# Substitutions in a minibinder against the DjlA N-terminal domain

The target was the co-chaperone DjlA N-terminal domain-containing protein from Pseudomonadota.

Target sequence: MMSGMLDNLKRFFQDRAEKEQNRPFLEAAMAACAMVSASEGQISFADRIRVDQIMETLTQLKVFDPHEGVDLFNHYADHILASSKQGREAALKTIKTVTSDPETAELLIDLCLAVSLSDGVTSLVEHIEIVSLCGLIGVDPDIIGLDTEQMLARYIAHK

Starting binder: MTEEELKEKNKEYLKKYFKKLMKQINKMEKKASDDGNDEKVKEAKQLKKIAKKAFKKQMEFLD

Backbone model:
């Protein structure tokens, strides 16, 4: 009985500490996904579903209520849709708070790819946005497998 | 490296990437034309228009 109370307190403080540690990554991930999702001038229903799935699946984000992630995503997406240059600059500023770590930068690009998939394909507009983001945060697109020949071939095969 | 030097490096990277992309779309168009597939020729031309517009947007963002 005393052991169960101590375990509950320990878990409470571990959860709080984990949220504080992972919040910059949550904000960067939602900003990056929003930047890619808004690149076509609108946000698809499928992209919103994928944001929910990312929140439920990724270990660093599971500690958060999914509504926090969706609210952040919508905040950045709405800004980009209202003012493309200013909204993208704000999103990029948030993204850059975590991309000094190369593994984190690569993970953000992987999340962008995951959110951009529609029936197993990334649209050409979203693909170009992701390649541009790679250059802005120091990720080599070839290392991630964003080679234009392979991505274009998959896009054509879907059609 | 200065902010301006990073912007120029990113612009050069995107220009090289765009040339590769257009080459692939042009190859797709030529194959479709040789096959007599008018629908795929039209799709390739649409992809070129989309790529050019998206590339211009990215270059403007870097300015």
């Amino acid at each position: 009985m005393m052991s169960g109370m101590l375990d509950n307190l320990k878990r409470f403080f571990q959860d709080r500490a984990e949220k504080e540690q992972n919040r910059p990554f949550l904000e960067a991930a939602m900003a990056a996904c929003a930047m890619v999702s808004a690149s076509e001038g609108q946000i698809s229903f499928a992209d919103r579903i994928r944001v929910d799935q990312i929140m439920e699946t990724l270990t660093q984000l599971k500690v958060f209520d999914p509504h926090e992630g969706v609210d952040l995503f919508n905040h950045y997406a709405d800004h980009i849709l209202a003012s493309s240059k200013q909204g993208r600059e704000a999103a990029l500023k948030t993204i850059k708070t975590v991309t000094s770590d190369p593994e984190t930068a690569e993970l953000l690009i992987d999340l962008c790819l995951a959110v951009s998939l529609s029936d197993g394909v990334t649209s050409l507009v979203e693909h170009i946005e992701i390649v541009s983001l790679c250059g802005l945060i120091g990720v080599d697109p070839d290392i991630i497998g964003l080679d234009t020949e392979q991505m274009l071939a998959r896009y054509i095969a879907h059609k | 490296m200065t902010e301006e030097e990073l912007k120029e490096k990113n612009k050069e990277y995107l220009k090289k990437y765009f040339k590769k992309l257009m080459k692939q779309i042009n190859k797709m168009e030529k194959k479709a034309s040789d096959d007599g597939n008018d629908e795929k020729v039209k799709e390739a031309k649409q992809l070129k228009k989309i790529a050019k517009k998206a590339f211009k947007k990215q270059m403007e963002f870097l300015d």

All structures and effects were obtained by computation, and none by experiment.

## Trial 1

The first substitution was Q to R at position 58, in the binder's second helix, where glutamine hydrogen-bonded to target R88, E129 and S132. With it installed, the binder was predicted to be far inferior, so the starting design remained the reference. Arginine formed a salt bridge with target E129 but lay near the positive R88, while binder K57 lost its contacts with target S39 and R88. The bridge apparently could not offset these costs in this background.

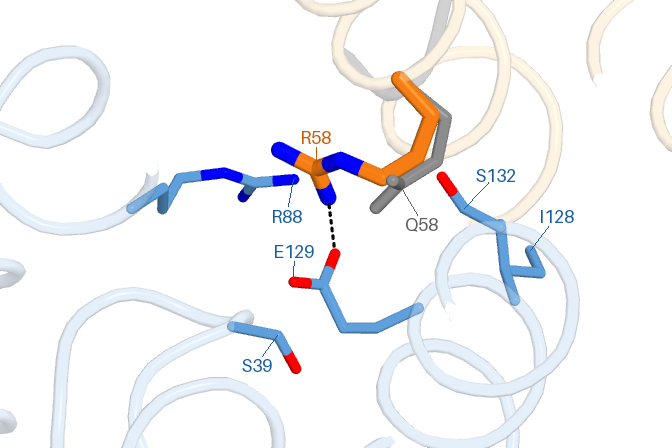
Q to R at position 58 near target R88, E129 and S132, with the old side chain gray, the new one orange and target residues blue. The close-ups each come from a single predicted structure, whose polar contacts are dashed; the description keeps to bonds found in a majority of the models.

## Trial 2

This trial combined Y to F at position 13, Y to N at position 17 and F to Y at position 55. In the first helix, Y13 had touched target V131 and P141, and Y17 had hydrogen-bonded to H127 and touched V131 and T148. F55, in the second, had no stable contact.

The change seemed to help predicted binding, and the variant became the reference. F13 added target G135, N17 kept only V131, and Y55 reached I128. Broader nonpolar contact may have outweighed the lost hydrogen bond, though this trial could not apportion credit.

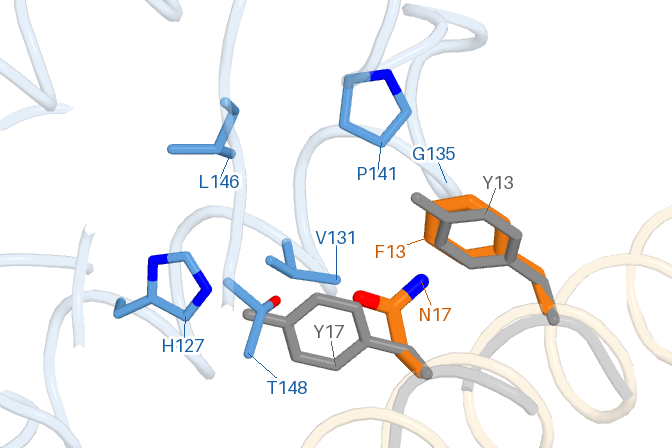
Y to F at position 13 and Y to N at position 17, with target H127, V131, G135 and P141.

## Trial 3

Y to F at position 55 removed the hydroxyl from a ring resting on target I128. Benchmarked against the reference, the variant ranked lower for predicted binding, and tyrosine stayed. Phenylalanine made no lasting contact, suggesting that the hydroxyl helped the side chain reach or settle against I128.

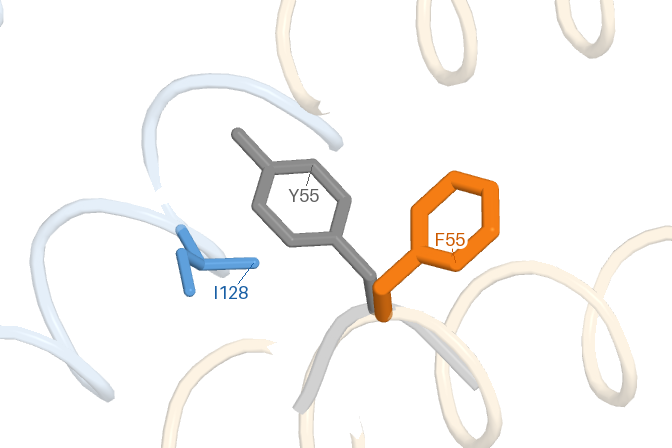
Y to F at position 55, with target I128.

## Trial 4

F to Y at position 61 altered a ring near the binder's C-terminus that lay against target R88, E89, L92 and L136. I read the prediction as a gain for binding, and this variant became the reference.

Tyrosine shifted onto target S84, K85 and R88 and hydrogen-bonded to S84. Elsewhere, binder K20 gained a salt bridge with target D142, and binder K57 left target R88. The hydroxyl probably anchored the ring at a more polar site.

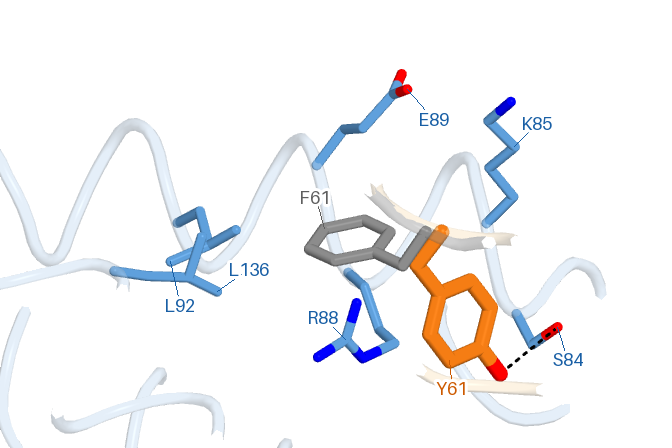
F to Y at position 61, with target S84, K85, R88, E89, L92 and L136.

## Trial 5

L to W at position 14 enlarged a first-helix residue that touched target S132. Placed in the reference, it shifted predicted binding very unfavorably and was dropped. No reliable bound arrangement emerged, perhaps because the indole was too bulky for the space between the helices.

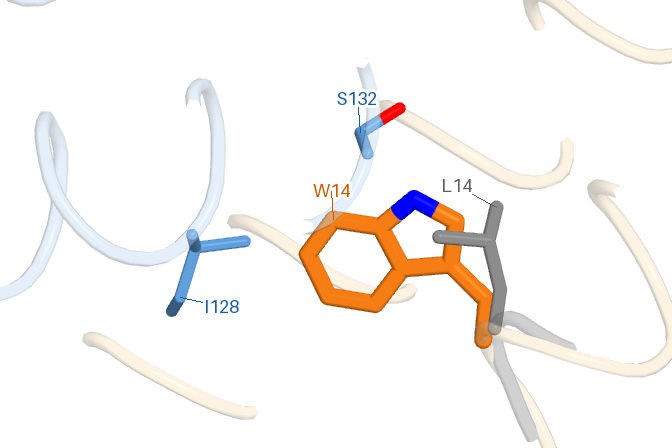
L to W at position 14, overlaid on the reference's pose, with target I128 and S132.

## Trial 6

E to L at position 43 replaced a second-helix charge beside target I156. Under this substitution, computed affinity hardly moved, and glutamate stayed. Leucine also touched I156, but binder M28 lost its contact with that residue, so one nonpolar contact may simply have displaced another.

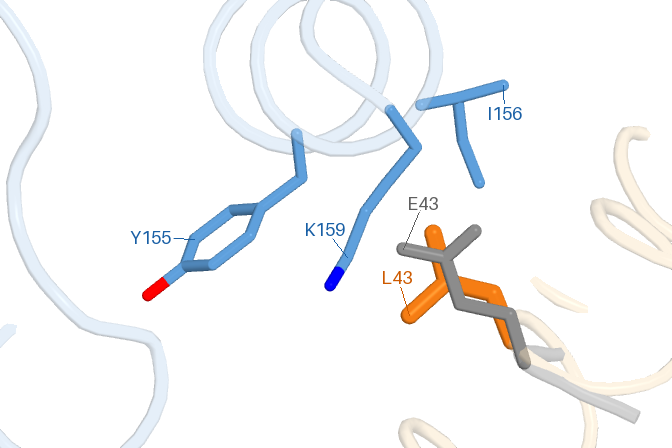
E to L at position 43, with target Y155, I156 and K159.

## Trial 7

F to W at position 13 enlarged the ring covering target V131, C134, G135 and P141. With tryptophan installed, the model gave an inferior binder, and phenylalanine was retained. The indole hydrogen-bonded to the V131 backbone but no longer packed against that residue, and binder Y61 lost its bond to target S84. The larger ring may have nudged the binder out of position.

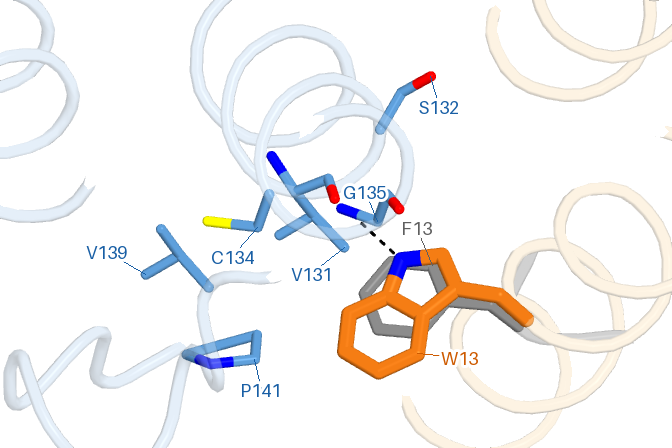
F to W at position 13, with target V131, C134, G135 and P141.

## Trial 8

The substitutions were K to H at position 40, E to M at position 43 and Y to F at position 55. K40 had no persistent contact, E43 touched target I156, and Y55 touched I128. Together they seemed to do little to predicted binding, and the reference stood.

H40 reached target L152 and I156, and M43 met Y155 and I156. However, F55 only grazed I128, and binder K20 lost its salt bridge. Since F55 alone had been unfavorable, the new packing may have compensated for it.

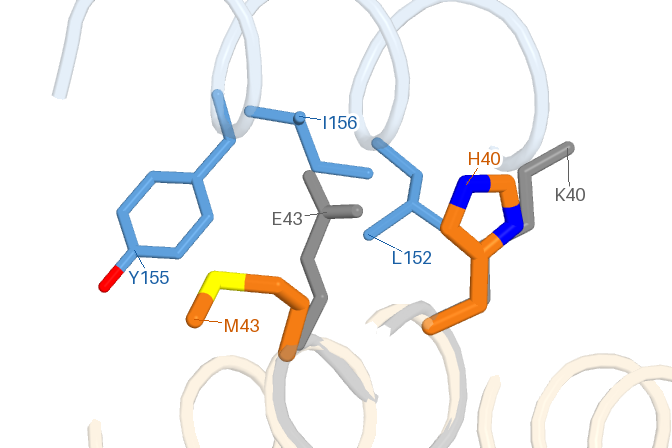
E to M at position 43 and K to H at position 40, with the reference overlaid on the new pose, near target L152, Y155 and I156.

## Trial 9

Y to L at position 61 replaced the ring that hydrogen-bonded to target S84 and lay along K85 and R88. Against the reference, this variant ranked lower in modelled binding and was discarded. Leucine touched the same residues without the hydrogen bond. As with phenylalanine, the missing hydroxyl was a plausible cause.

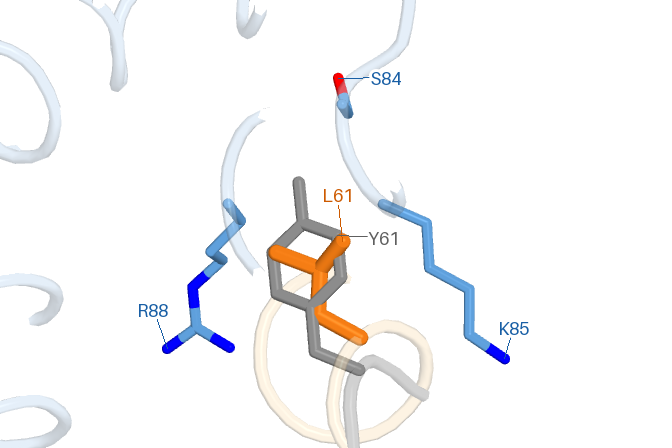
Y to L at position 61, with target S84, K85 and R88.

## Trial 10

I to A at position 50 shortened a second-helix side chain packed against target L124. I took the prediction as a large loss for binding and isoleucine stayed. Alanine only brushed target V121 and L124, and binder Y55 lost target I128. The truncation probably left a gap in the hydrophobic interface.

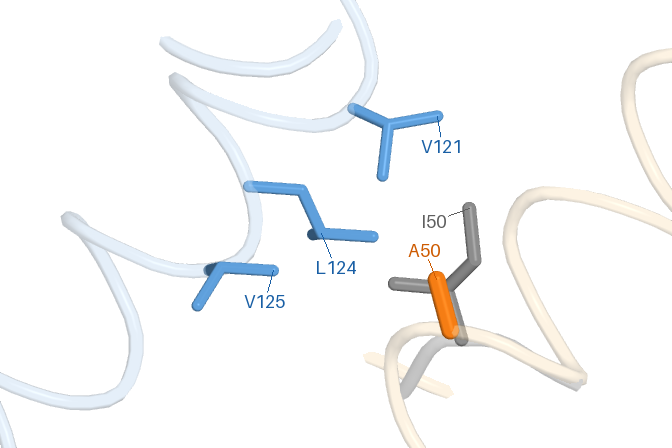
I to A at position 50, with target V121, L124 and V125.

## Trial 11

I to F at position 50 put an aromatic ring at the same contact with target L124. Introduced into the reference, it shifted computed binding sharply downward and was rejected. The complex had no dependable pose. With alanine also disfavored, the site appeared to need a side chain of roughly isoleucine's size and shape.

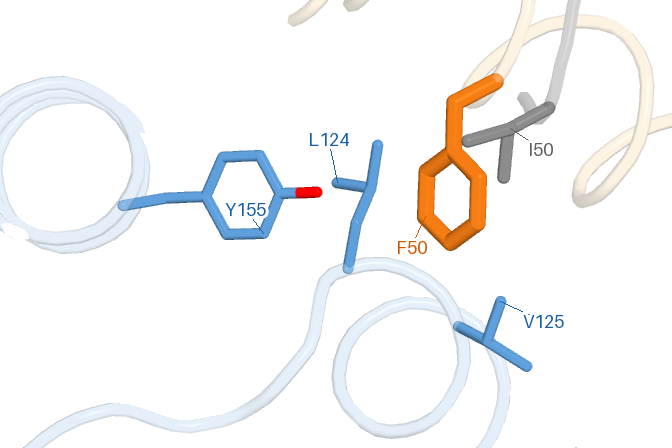
I to F at position 50, with target L124, V125 and Y155.

## Trial 12

A to Q at position 51 lengthened a residue in light contact with target L124 and I128. Under this substitution, predicted affinity fell steeply, and alanine was kept. The binder could not be placed with confidence. A longer, polar side chain probably had neither room nor a hydrogen-bond partner between these nonpolar residues.

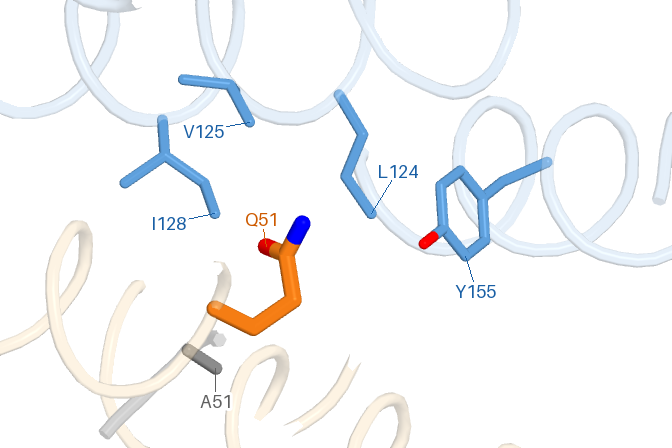
A to Q at position 51, with target L124, V125, I128 and Y155.

## Trial 13

This trial joined N to I at position 17, L to Y at position 21 and Y to V at position 61. N17 had touched target V131, L21 had nestled among L124, I128, T148 and L152, and Y61 had bonded to S84.

With all three installed, the binder was expected to be far inferior, and none was kept. No trustworthy pose resulted. Crowding at position 21 and the missing hydroxyl at position 61 were both possible causes, but could not be separated.

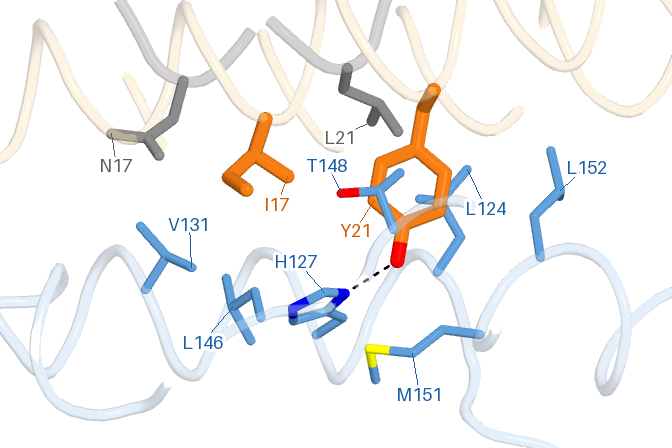
L to Y at position 21 and N to I at position 17, with target L124, V131, T148 and L152.

## Trial 14

The substitutions were L to T at position 21, I to V at position 25 and D to W at position 63. L21 contacted target L124, I128, T148 and L152, I25 touched L152, and the terminal D63 skimmed K85. The combination seemed to hurt predicted binding badly and was set aside.

T21 retained only target T148, V25 scarcely reached L152, and W63 remained marginal. Binder K20 also lost its salt bridge. Shrinking two neighboring side chains likely loosened the hydrophobic packing, although neither was tested alone.

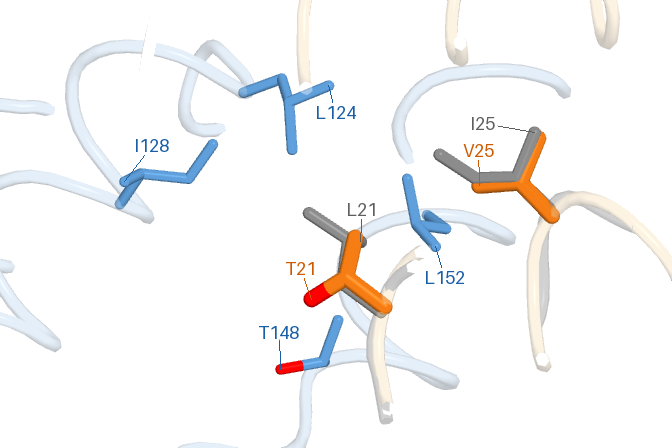
L to T at position 21 and I to V at position 25, with target L124, I128, T148 and L152.

## Trial 15

Q to R at position 58 was tried in the current reference, where glutamine hydrogen-bonded to target R88, E129 and S132. Benchmarked against that design, the variant ranked higher for predicted binding and became the reference.

As in trial 1, arginine bridged to target E129, touched S132 and lay near R88, but this time no contacts were lost elsewhere. Binder K57 had already left target R88, which may have made the bridge cheaper. The local contacts alone did not explain the reversal.

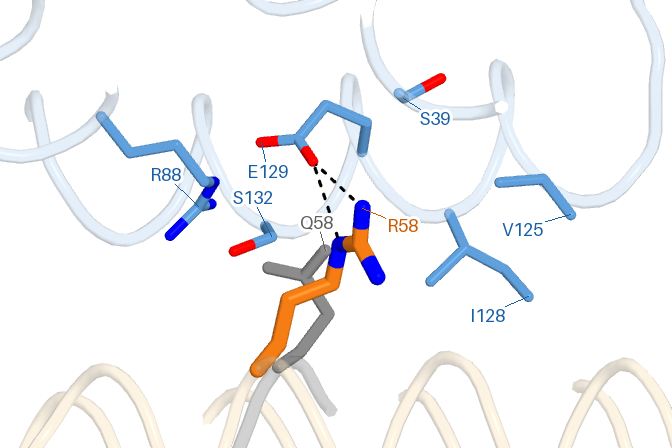
Q to R at position 58, with target R88, E129 and S132.

## Trial 16

This trial combined L to N at position 14, E to D at position 39 and E to L at position 43. L14 rested on target S132, binder E39 had no regular partner, and E43 grazed target I156 and K159. As I read it, the set was a large loss for predicted binding, and the reference stood.

N14 hydrogen-bonded to target S132, D39 remained unengaged, and L43 packed against I156 and K159. Because L43 had been neutral earlier, suspicion fell on burying a polar group at position 14, though this was not isolated.

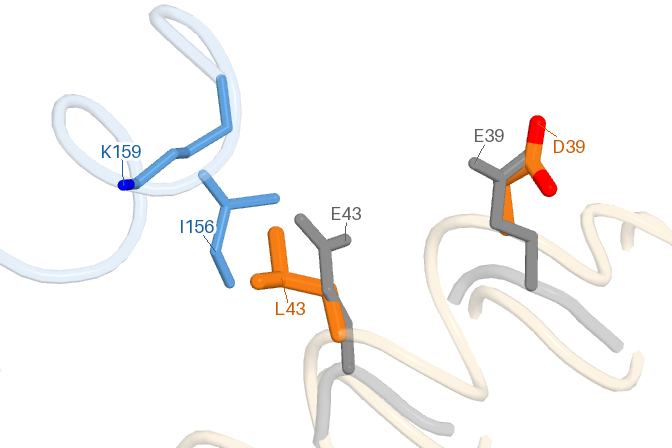
E to L at position 43 and E to D at position 39, with target I156 and K159.

## Trial 17

L to Y at position 6 changed a residue near the binder's N-terminus with no consistent target contact. Placed in the reference, it left predicted binding about where it was and was not adopted. Tyrosine hydrogen-bonded to target K96 and the L136 backbone, and binder N10 also engaged L136. These peripheral bonds may merely have replaced bonds to water.

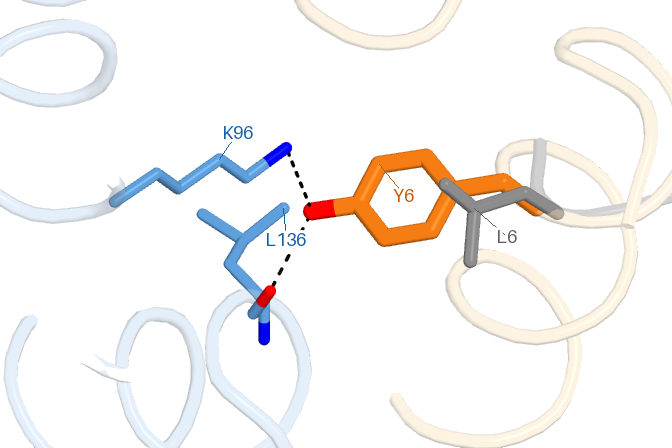
L to Y at position 6, with target K96 and L136.

## Trial 18

The substitutions were N to A at position 17, E to K at position 43 and R to E at position 58. N17 touched target V131, E43 brushed I156 and K159, and R58 paired with E129. Under this combination, modelled affinity dropped sharply, and the reference was unchanged.

A17 nearly lost target V131, while K43 packed against I156 and K159 and bonded to the H158 backbone. E58 bridged to target R88 and bonded to S132 but faced the negative E129, and binder Y55 lost target I128. Charge repulsion and thinner packing may both have contributed.

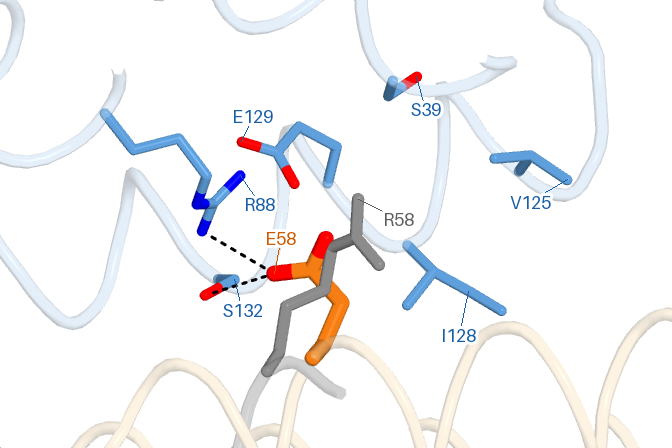
R to E at position 58, with target R88, E129 and S132.

## Trial 19

Q to I at position 24 replaced a polar first-helix residue lying against target E149. With isoleucine installed, the binder was predicted to be inferior, and glutamine stayed. Isoleucine kept E149 and added L152, but binder Y55 lost target I128. A branched, nonpolar side chain may have suited the neighboring carboxylate poorly.

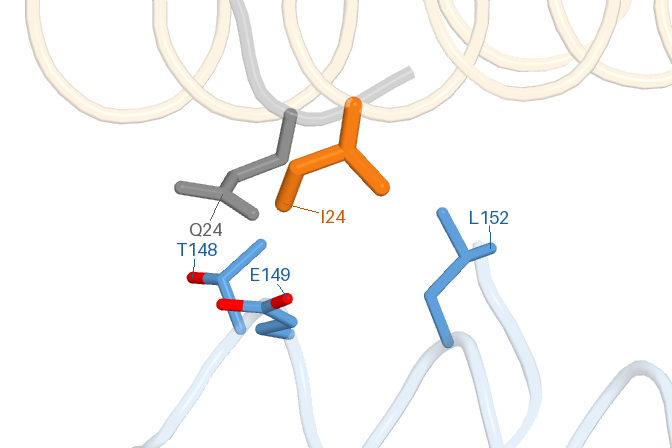
Q to I at position 24, with target T148, E149 and L152.

## Final design and what the target favors

The best design came from trial 15 and carried F13, N17, Y55, R58 and Y61. It was predicted to bind far better than the starting design, with a confidently modelled interface.

Final binder: MTEEELKEKNKEFLKKNFKKLMKQINKMEKKASDDGNDEKVKEAKQLKKIAKKAYKKRMEYLD

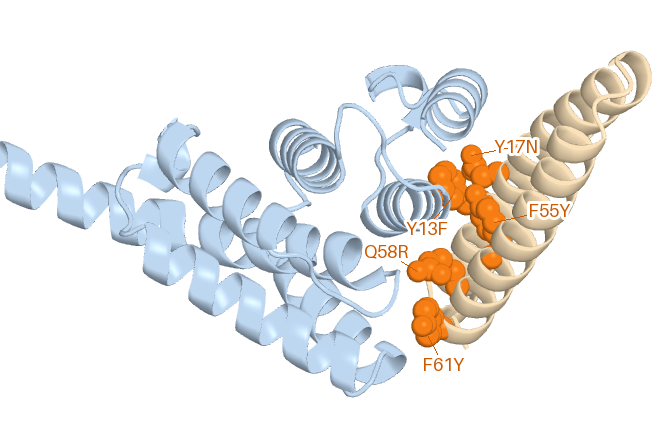
The final complex, with the target pale blue, the binder pale orange and side chains that differ from the start as orange spheres.

The predictions favored closely fitted nonpolar side chains over target L124, I128, L152 and I156, supplied by binder L21, I25, M28, L47, I50 and A54. They preferred medium-sized aliphatic residues at binder positions 14 and 50, alanine at 51, and tyrosine at 55 against target I128. Binder F13 covered target V131, C134, G135 and P141 more favorably than tryptophan did.

Around this core, the models favored a tyrosine at binder position 61 within reach of target S84, and glutamine at 24 beside target E149. Binder K20 paired with target D142. Arginine at binder position 58, facing target E129, was favored only after the other substitutions were in place.

The predictions argued against extra bulk at binder positions 13, 14, 50 and 51, against shrinking position 50 and, less certainly, against shrinking positions 21 and 25. Peripheral changes at positions 6 and 43 brought no predicted benefit, and a new hydrogen bond did not by itself signal a better design.